User: How does a nanobody grip a site where charged and greasy side chains share a helix, next to a strand with backbone groups to satisfy? The target is a NIL domain-containing protein from Zeaxanthinibacter.

Target: MKVLAHVKDFSSISDKMKIQRNLSKIMNVRILDSDLHTQALTILCGNEFALEQAIRELDRIGLPATFQVLNGQKRSSERSPQPVI

Starting nanobody: QVQLQESGGGLVQPGGSLRLSCAASGLSFDLLIMGWFRQAPGKEREFVAMIMLGGGRTDYADSVKGRFTISRDNGKNTVYLQMDSLKPEDTAVYYCAAASVLTPYRRRAEAYSSWGQGTQVTVSS

Predicted complex (target, then binder):
């Protein structure tokens, strides 16, 4: 799943290095992009457990964030269930 | 935004069971975390349970742990609360809640942006 994080206190290169160092240790978490200007972090999480660890780790290191799961779900022809016919 | 509708409330004797349902419409349900809250008359709304997007992770208030089970069916856009071993102190209006934005503080009502109308659960002899 691809996840967008807005990191409230993300304001320095030191913060960027801290995020990279600590999130790189989490299994099934990959940083796709980080941007000091927008205070945004884009990550790839292999599962919900990896997402939970990323959420908790940013809080632990003093860089708490809000997370929104982006379009990481299957592209189907409908948002509703498959036609029954 | 997502619209939420609870059902399954009612009157039940102590020790009884109820299953609440919450039907969701309007947004991709599988991207939402879902929660249940309750409010007794004259009290603040309190956290009951929450479930993550895929259903693999759950959290419960200490007062209901072991008696209540939250679950979800993403194929039906529905979240459930199975309530067993009901007590008079479980009497409240139960609210379904949803959030597309996740924080570590998911027991707080402020973490949820969409709410249902509520369903009454009454546990009495």
């Amino acid at each position: 799943m691809k996840v967008l994080a807005h990191v409230k206190d993300f304001s320095s290169i030191s913060d960027k290095m801290k995020i990279q160092r600590n999130l790189s240790k989490i299994m099934n978490v990959r940083i796709l992009d980080s941007d000091l200007h927008t205070q945004a972090l884009t990550i790839l999480c292999g599962n919900e457990f990896a997402l939970e660890q990323a959420i908790r780790e940013l809080d632990r290191i003093g860089l708490p964030a809000t997370f929104q799961v982006l379009n990481g779900q299957k592209r189907s022809s409908e948002r509703s269930p498959q036609p029954v016919i | 935004q997502v619209q939420l509708q609870e059902s399954g409330g009612g009157l039940v004797q102590p020790g009884g069971s109820l299953r609440l349902s919450c039907a969701a419409s309007g947004l991709s349900f599988d991207l939402l975390i879902m929660g249940w809250f309750r409010q007794a008359p004259g009290k603040e709304r309190e956290f009951v349970a929450m479930i993550m997007l895929g259903g693999g992770r759950t959290d419960y208030a200490d007062s209901v742990k072991g008696r209540f089970t939250i679950s979800r069916d993403n194929g039906k856009n529905t979240v459930y609360l199975q309530m067993d071993s009901l007590k008079p102190e479980d009497t409240a209006v139960y609210y379904c809640a949803a959030a597309s934005v996740l924080t570590p503080y998911r027991r707080r009502a402020e973490a949820y942006s969409s709410w249902g109308q509520g369903t009454q659960v009454t546990v009495s002899s």

Advisor: It has to cover nonpolar surface while finding partners for the polar groups it buries. Every structure and binding outcome here is computed, not measured. Numbering runs sequentially along each chain, without an antibody scheme, and substitutions are always in the binder.

User: In CDR2, Met52 grazes target Glu48, Leu51 and Glu52, while Leu53 rests on target Val69. Would you expect leucine in place of Met52 and tyrosine in place of Leu53 to loosen the hold?

Advisor: Yes, the predicted hold loosens greatly, and no reliable pose emerges to explain why. The start remains the reference, our best design so far.

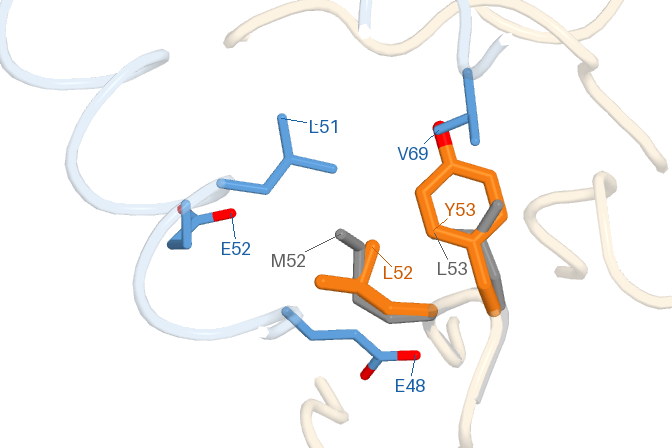
Leucine at 52 and tyrosine at 53 overlaid near target Glu48 and Val69, with old side chains gray, new ones orange and target residues blue. These views use one predicted model apiece and draw its polar contacts as dashes; some don't hold up in repeat predictions, and the text doesn't count them.

User: Leu31 touches target Val69, and Pro104 meets target Ile55 and Asp59. How do alanine in place of Leu31 and phenylalanine in place of Pro104 affect the favourability of binding?

Advisor: It is about unchanged in the prediction. Ala31 loses steady contact while Phe104 adds target Arg56, so loss and gain may cancel. Neither is kept.

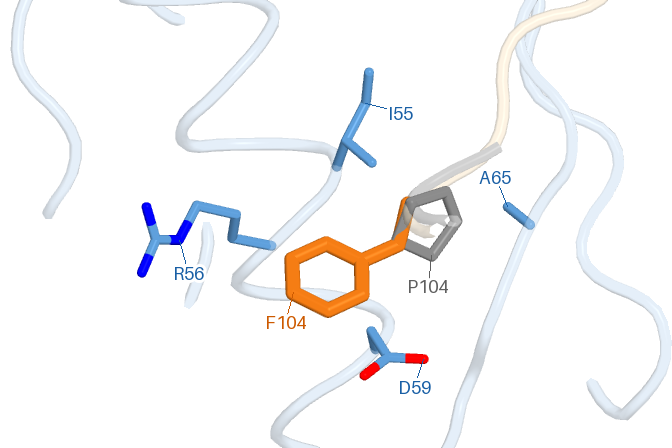
Phenylalanine at 104 with target Ile55, Arg56 and Asp59.

User: Gly55 brushes target Glu48. What does alanine there, with arginine in place of Leu31, do to the complex?

Advisor: It greatly weakens the modelled complex, leaving no dependable pose. The loop may need glycine's flexibility, though arginine could also be responsible.

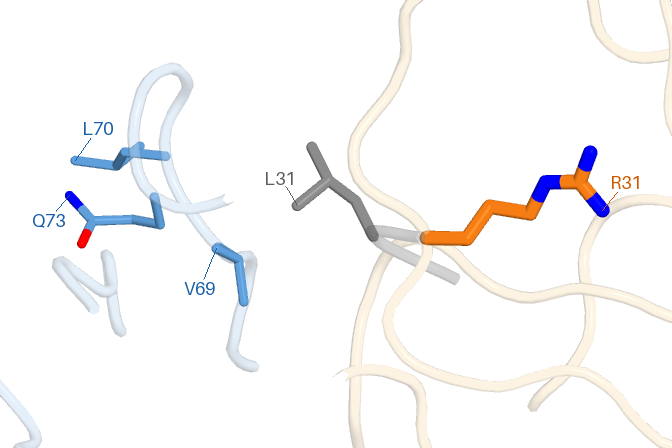
Arginine at 31 with target Val69, Leu70 and Gln73.

User: Gly56 skims target Glu48; Leu102 touches target Ile55 and pairs backbones with Phe67. Are isoleucine in place of Leu53, serine in place of Gly56 and methionine in place of Leu102 bad news?

Advisor: No, predicted binding improves, and this variant becomes the reference. Ser56 and the Ile53 backbone hydrogen-bond to target Glu48. Met102 keeps the backbone pairing and lies against target Leu51 and Phe67. Polar and greasy contacts may both contribute.

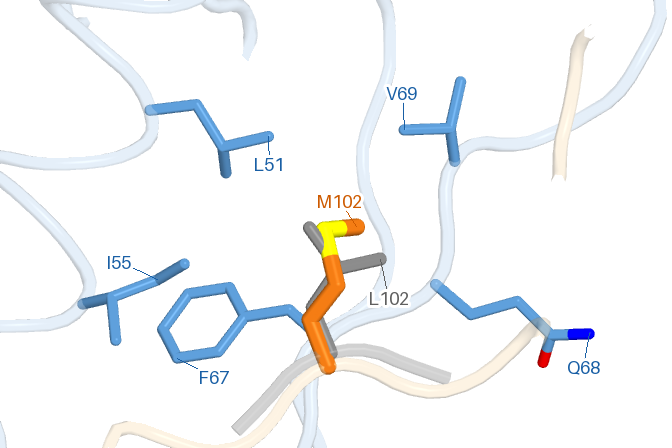
Methionine at 102 with target Leu51, Ile55 and Phe67.

User: Tell me plainly whether leucine in place of Met52, with aspartate in place of Ala111, which has no steady contact, helps or harms.

Advisor: It harms predicted binding badly. Leu52 meets target Glu48, but Arg57 stops packing against target Glu52 and Tyr105 loses its hydrogen bond to target Asp59, possibly explaining the drop.

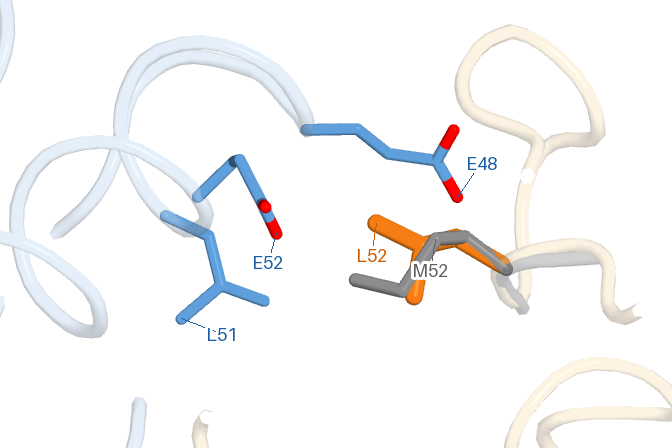
Leucine at 52 with target Glu48, Leu51 and Glu52.

User: Leu31 touches target Val69 and Asn71, Gly54's backbone bonds to target Glu48, and Arg106 salt-bridges target Glu52. Would tyrosine at 31, alanine at 54 and tyrosine at 106 loosen the hold?

Advisor: Yes, the computed hold loosens sharply, with no credible pose. Removing the salt bridge is one plausible cause.

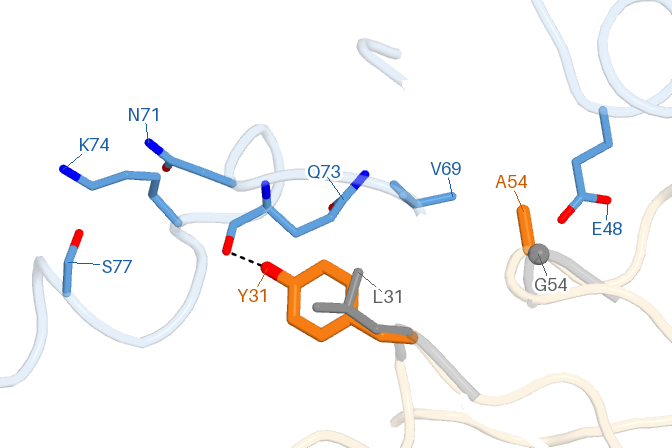
Tyrosine at 31 and alanine at 54 with target Glu48, Val69 and Asn71.

User: Ile53 contacts target Glu48 and Val69. How does favourability respond to tyrosine there and histidine in place of Gly55?

Advisor: It falls steeply in the prediction, and placement becomes uncertain. The rings may crowd this turn.

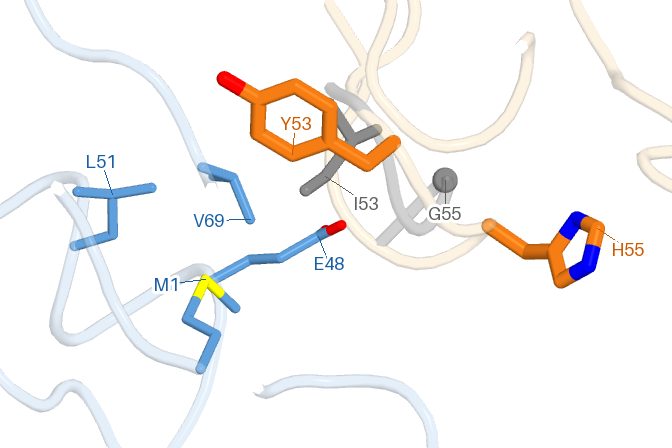
Tyrosine at 53 and histidine at 55 with target Glu48, Leu51 and Val69.

User: What do aspartate in place of Leu31 and glycine in place of Ser56, which bonds to target Glu48, do to the complex?

Advisor: They weaken it in the model. Asp31 still touches target Val69, but binder positions 53 and 56 lose their hydrogen bonds to Glu48, suggesting that serine helps seat the loop.

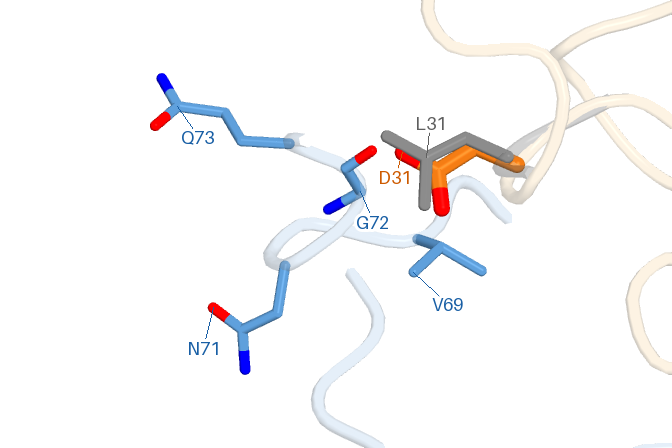
Aspartate at 31 with target Val69 and Asn71.

User: Gly54, Pro104 and Arg106 all contact the target helix. Are arginine at 54, leucine at 104 and lysine at 106 bad news?

Advisor: Yes, very bad for predicted binding, with no trustworthy pose. Keeping a positive charge at 106 is not enough in this combination.

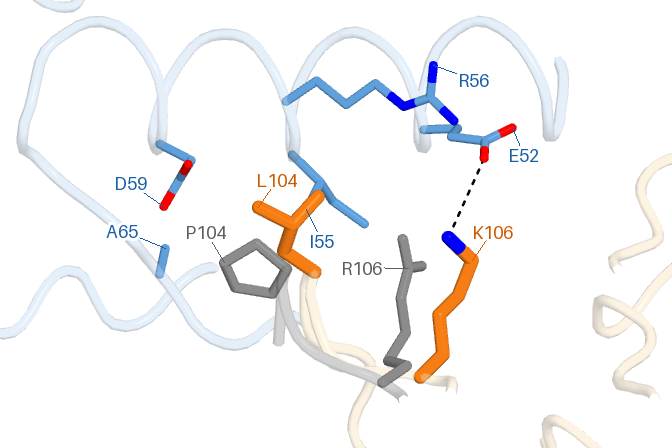
Leucine at 104 and lysine at 106 with target Glu52, Ile55 and Asp59.

User: Arg57 lies against target Glu48, Phe49 and Glu52. Does tryptophan there, with isoleucine in place of Ser56, help or harm?

Advisor: It helps predicted binding, giving a new reference. The pose shifts: binder residues 53 and 54 release target Glu48, and the backbones of 54, 56 and 57 bond to target Glu52. Trp57 spreads across target Glu52, Ile55, Arg56 and Asp59, so its broad ring probably suits the helix face.

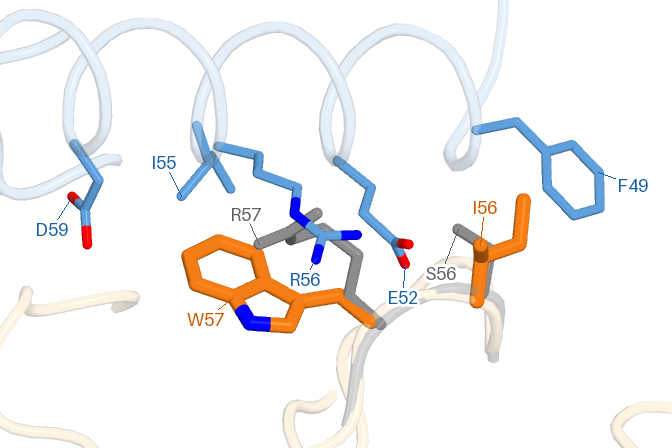
Tryptophan at 57 and isoleucine at 56 with target Phe49, Glu52 and Arg56.

User: Would replacing those partners of target Glu52, with arginine in place of Ile56 and threonine in place of Trp57, loosen the hold?

Advisor: Yes, the modelled hold loosens greatly. The pose shifts and both backbones bond to target Glu48, perhaps because threonine cannot cover the helix as tryptophan does.

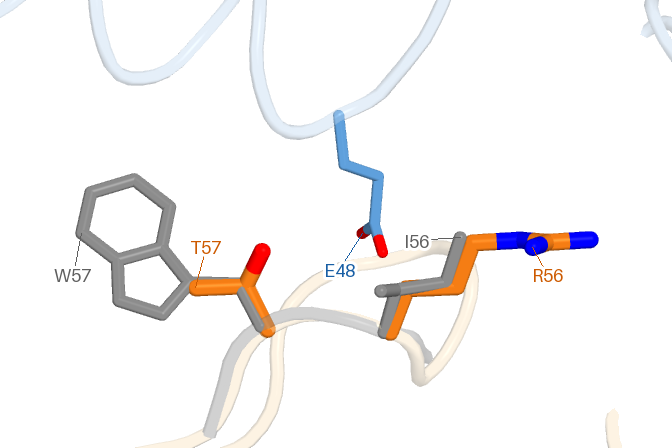
Arginine at 56 and threonine at 57 with target Glu48.

User: Pro104 now rests on target Pro64 and Ala65, and Arg106 salt-bridges target Asp59. How do glutamate at 104 and histidine at 106 affect favourability?

Advisor: Predicted favourability plunges, and no pose is convincing. Adding an acid while removing arginine may leave the loop repelled by Asp59.

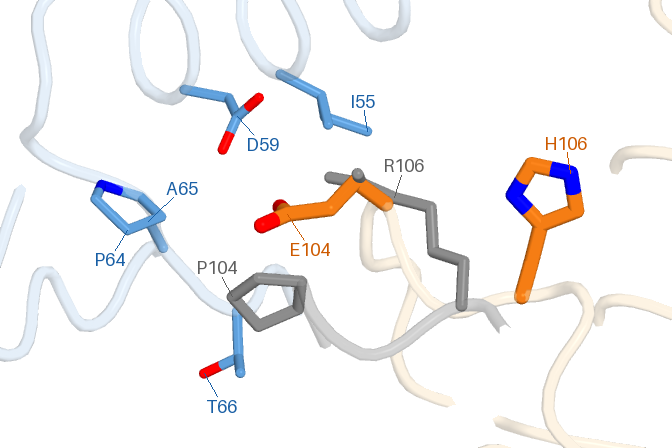
Glutamate at 104 and histidine at 106 with target Asp59, Pro64 and Ala65.

User: Leu31 now touches target Met1. What does serine there, with phenylalanine in place of Pro104, do to the complex?

Advisor: It weakens the computed complex. Ser31 has no steady partner, Phe104 lies on target Ile55, Arg56 and Asp59, and CDR2 bonds to target Glu48 again. Phenylalanine, tolerated earlier, may fit the older pose better.

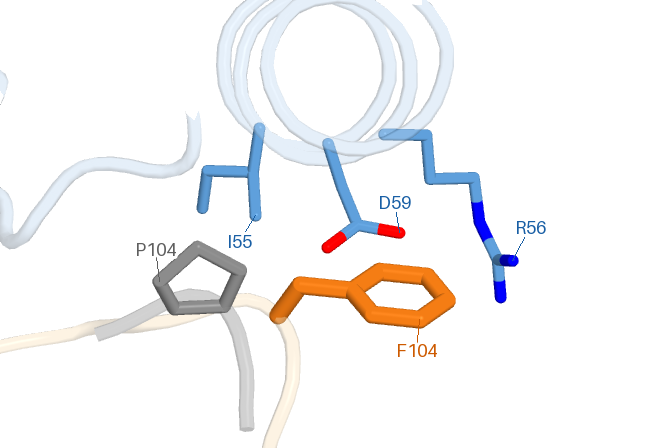
Phenylalanine at 104 with target Ile55, Arg56 and Asp59.

User: Met52 touches target Glu52 and Ile55, and Gly54's backbone bonds to that glutamate. Are leucine at 52 and glutamine at 54 bad news?

Advisor: Yes, predicted binding is far worse. The binder sits differently, with both new residues against target Glu48. A side chain at 54 may disturb the turn around Glu52.

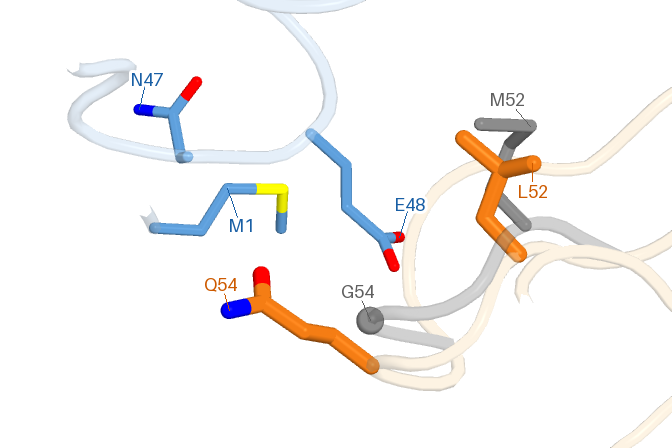
Leucine at 52 and glutamine at 54 with target Met1, Asn47 and Glu48.

User: Met102 touches target Leu51, Ile55 and Phe67. Tell me whether tyrosine there, with leucine in place of Met52, helps or harms.

Advisor: It helps in the prediction, and this variant becomes the reference. Leu52 keeps methionine's contacts, Tyr102 retains target Ile55 and Phe67, and a shift brings binder Leu32 onto target Leu51 and Phe67. Better nonpolar coverage may explain the gain. Leu52 also appears in losing variants, so its value seems to depend on context.

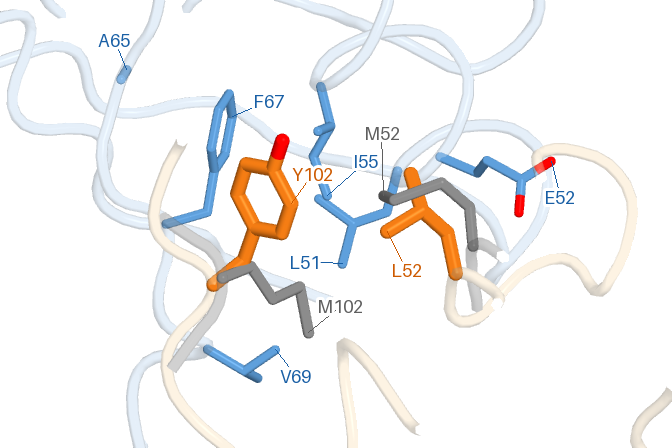
Tyrosine at 102 and leucine at 52 with target Glu52, Ile55 and Phe67.

User: Ile56 touches target Phe49, and Trp57 covers target Glu52 and Arg56. Would alanine at 56 and threonine at 57 loosen the hold?

Advisor: Yes, the expected hold is far looser. In a different pose, Ala56 merely brushes target Glu48 and Thr57 hydrogen-bonds to it. The small side chains probably sacrifice too much packing.

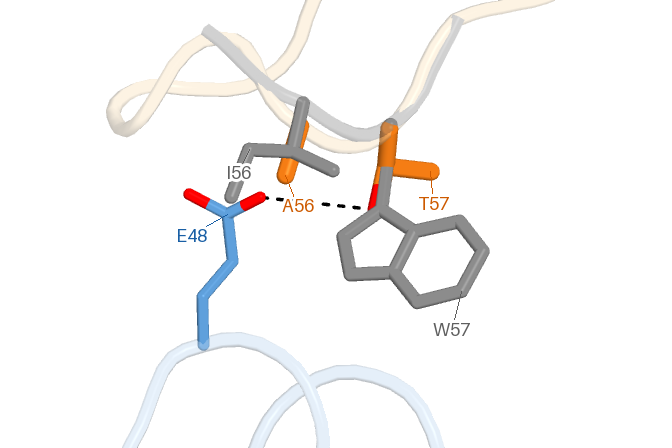
Alanine at 56 and threonine at 57 with target Glu48.

User: Ile53 meets target Glu48 and Leu51, Gly54 bonds to target Glu52, and Tyr102 pairs with target Phe67. How do tyrosine at 53, arginine at 54 and proline at 102 affect favourability?

Advisor: It drops steeply in the model, with no reliable pose. Proline lacks an amide hydrogen and could break the backbone pairing, though the other two substitutions also appear in earlier variants that lose their pose.

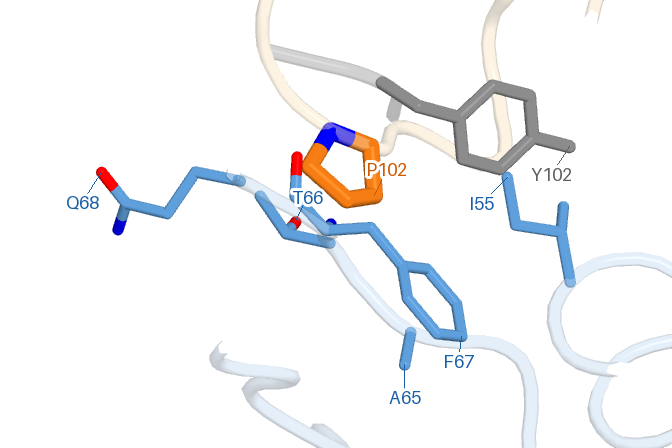
Proline at 102 overlaid near target Ile55, Thr66 and Phe67.

User: Which design is best overall?

Advisor: The reference carrying Leu52, Ile53, Ile56, Trp57 and Tyr102, which has a confidently modelled interface and is predicted to bind far better than the start.

Its sequence: QVQLQESGGGLVQPGGSLRLSCAASGLSFDLLIMGWFRQAPGKEREFVAMILIGGIWTDYADSVKGRFTISRDNGKNTVYLQMDSLKPEDTAVYYCAAASVYTPYRRRAEAYSSWGQGTQVTVSS

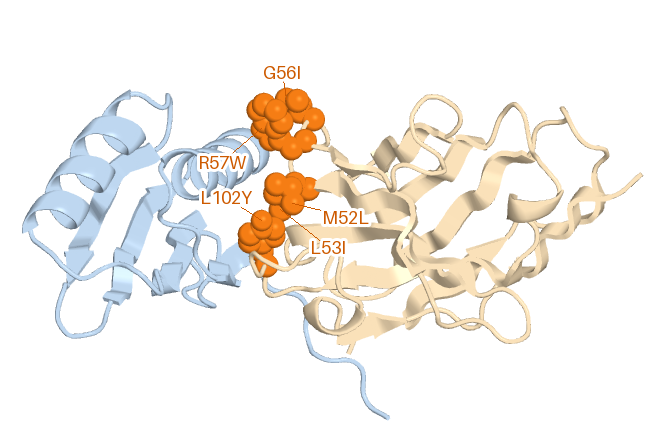
The whole complex, target pale blue and binder pale orange, with side chains that differ from the start as orange spheres.

User: What does this target want from a binder?

Advisor: The predictions favour a CDR2 backbone that hydrogen-bonds to target Glu52 from positions 54 to 57, with glycines at 54 and 55 followed by bulky isoleucine and tryptophan. Aliphatic side chains at 32, 52 and 53 and tyrosine at 102 cover target Leu51, Ile55 and Phe67. In CDR3, the backbone at 102 pairs with the target strand, Pro104 rests on target Pro64 and Ala65, and Arg106 balances target Asp59.

They disfavour replacing either glycine or Arg106, shrinking Trp57 to threonine, and placing tyrosine at 53 or proline at 102. Each warning is an inference, since every variant combines substitutions.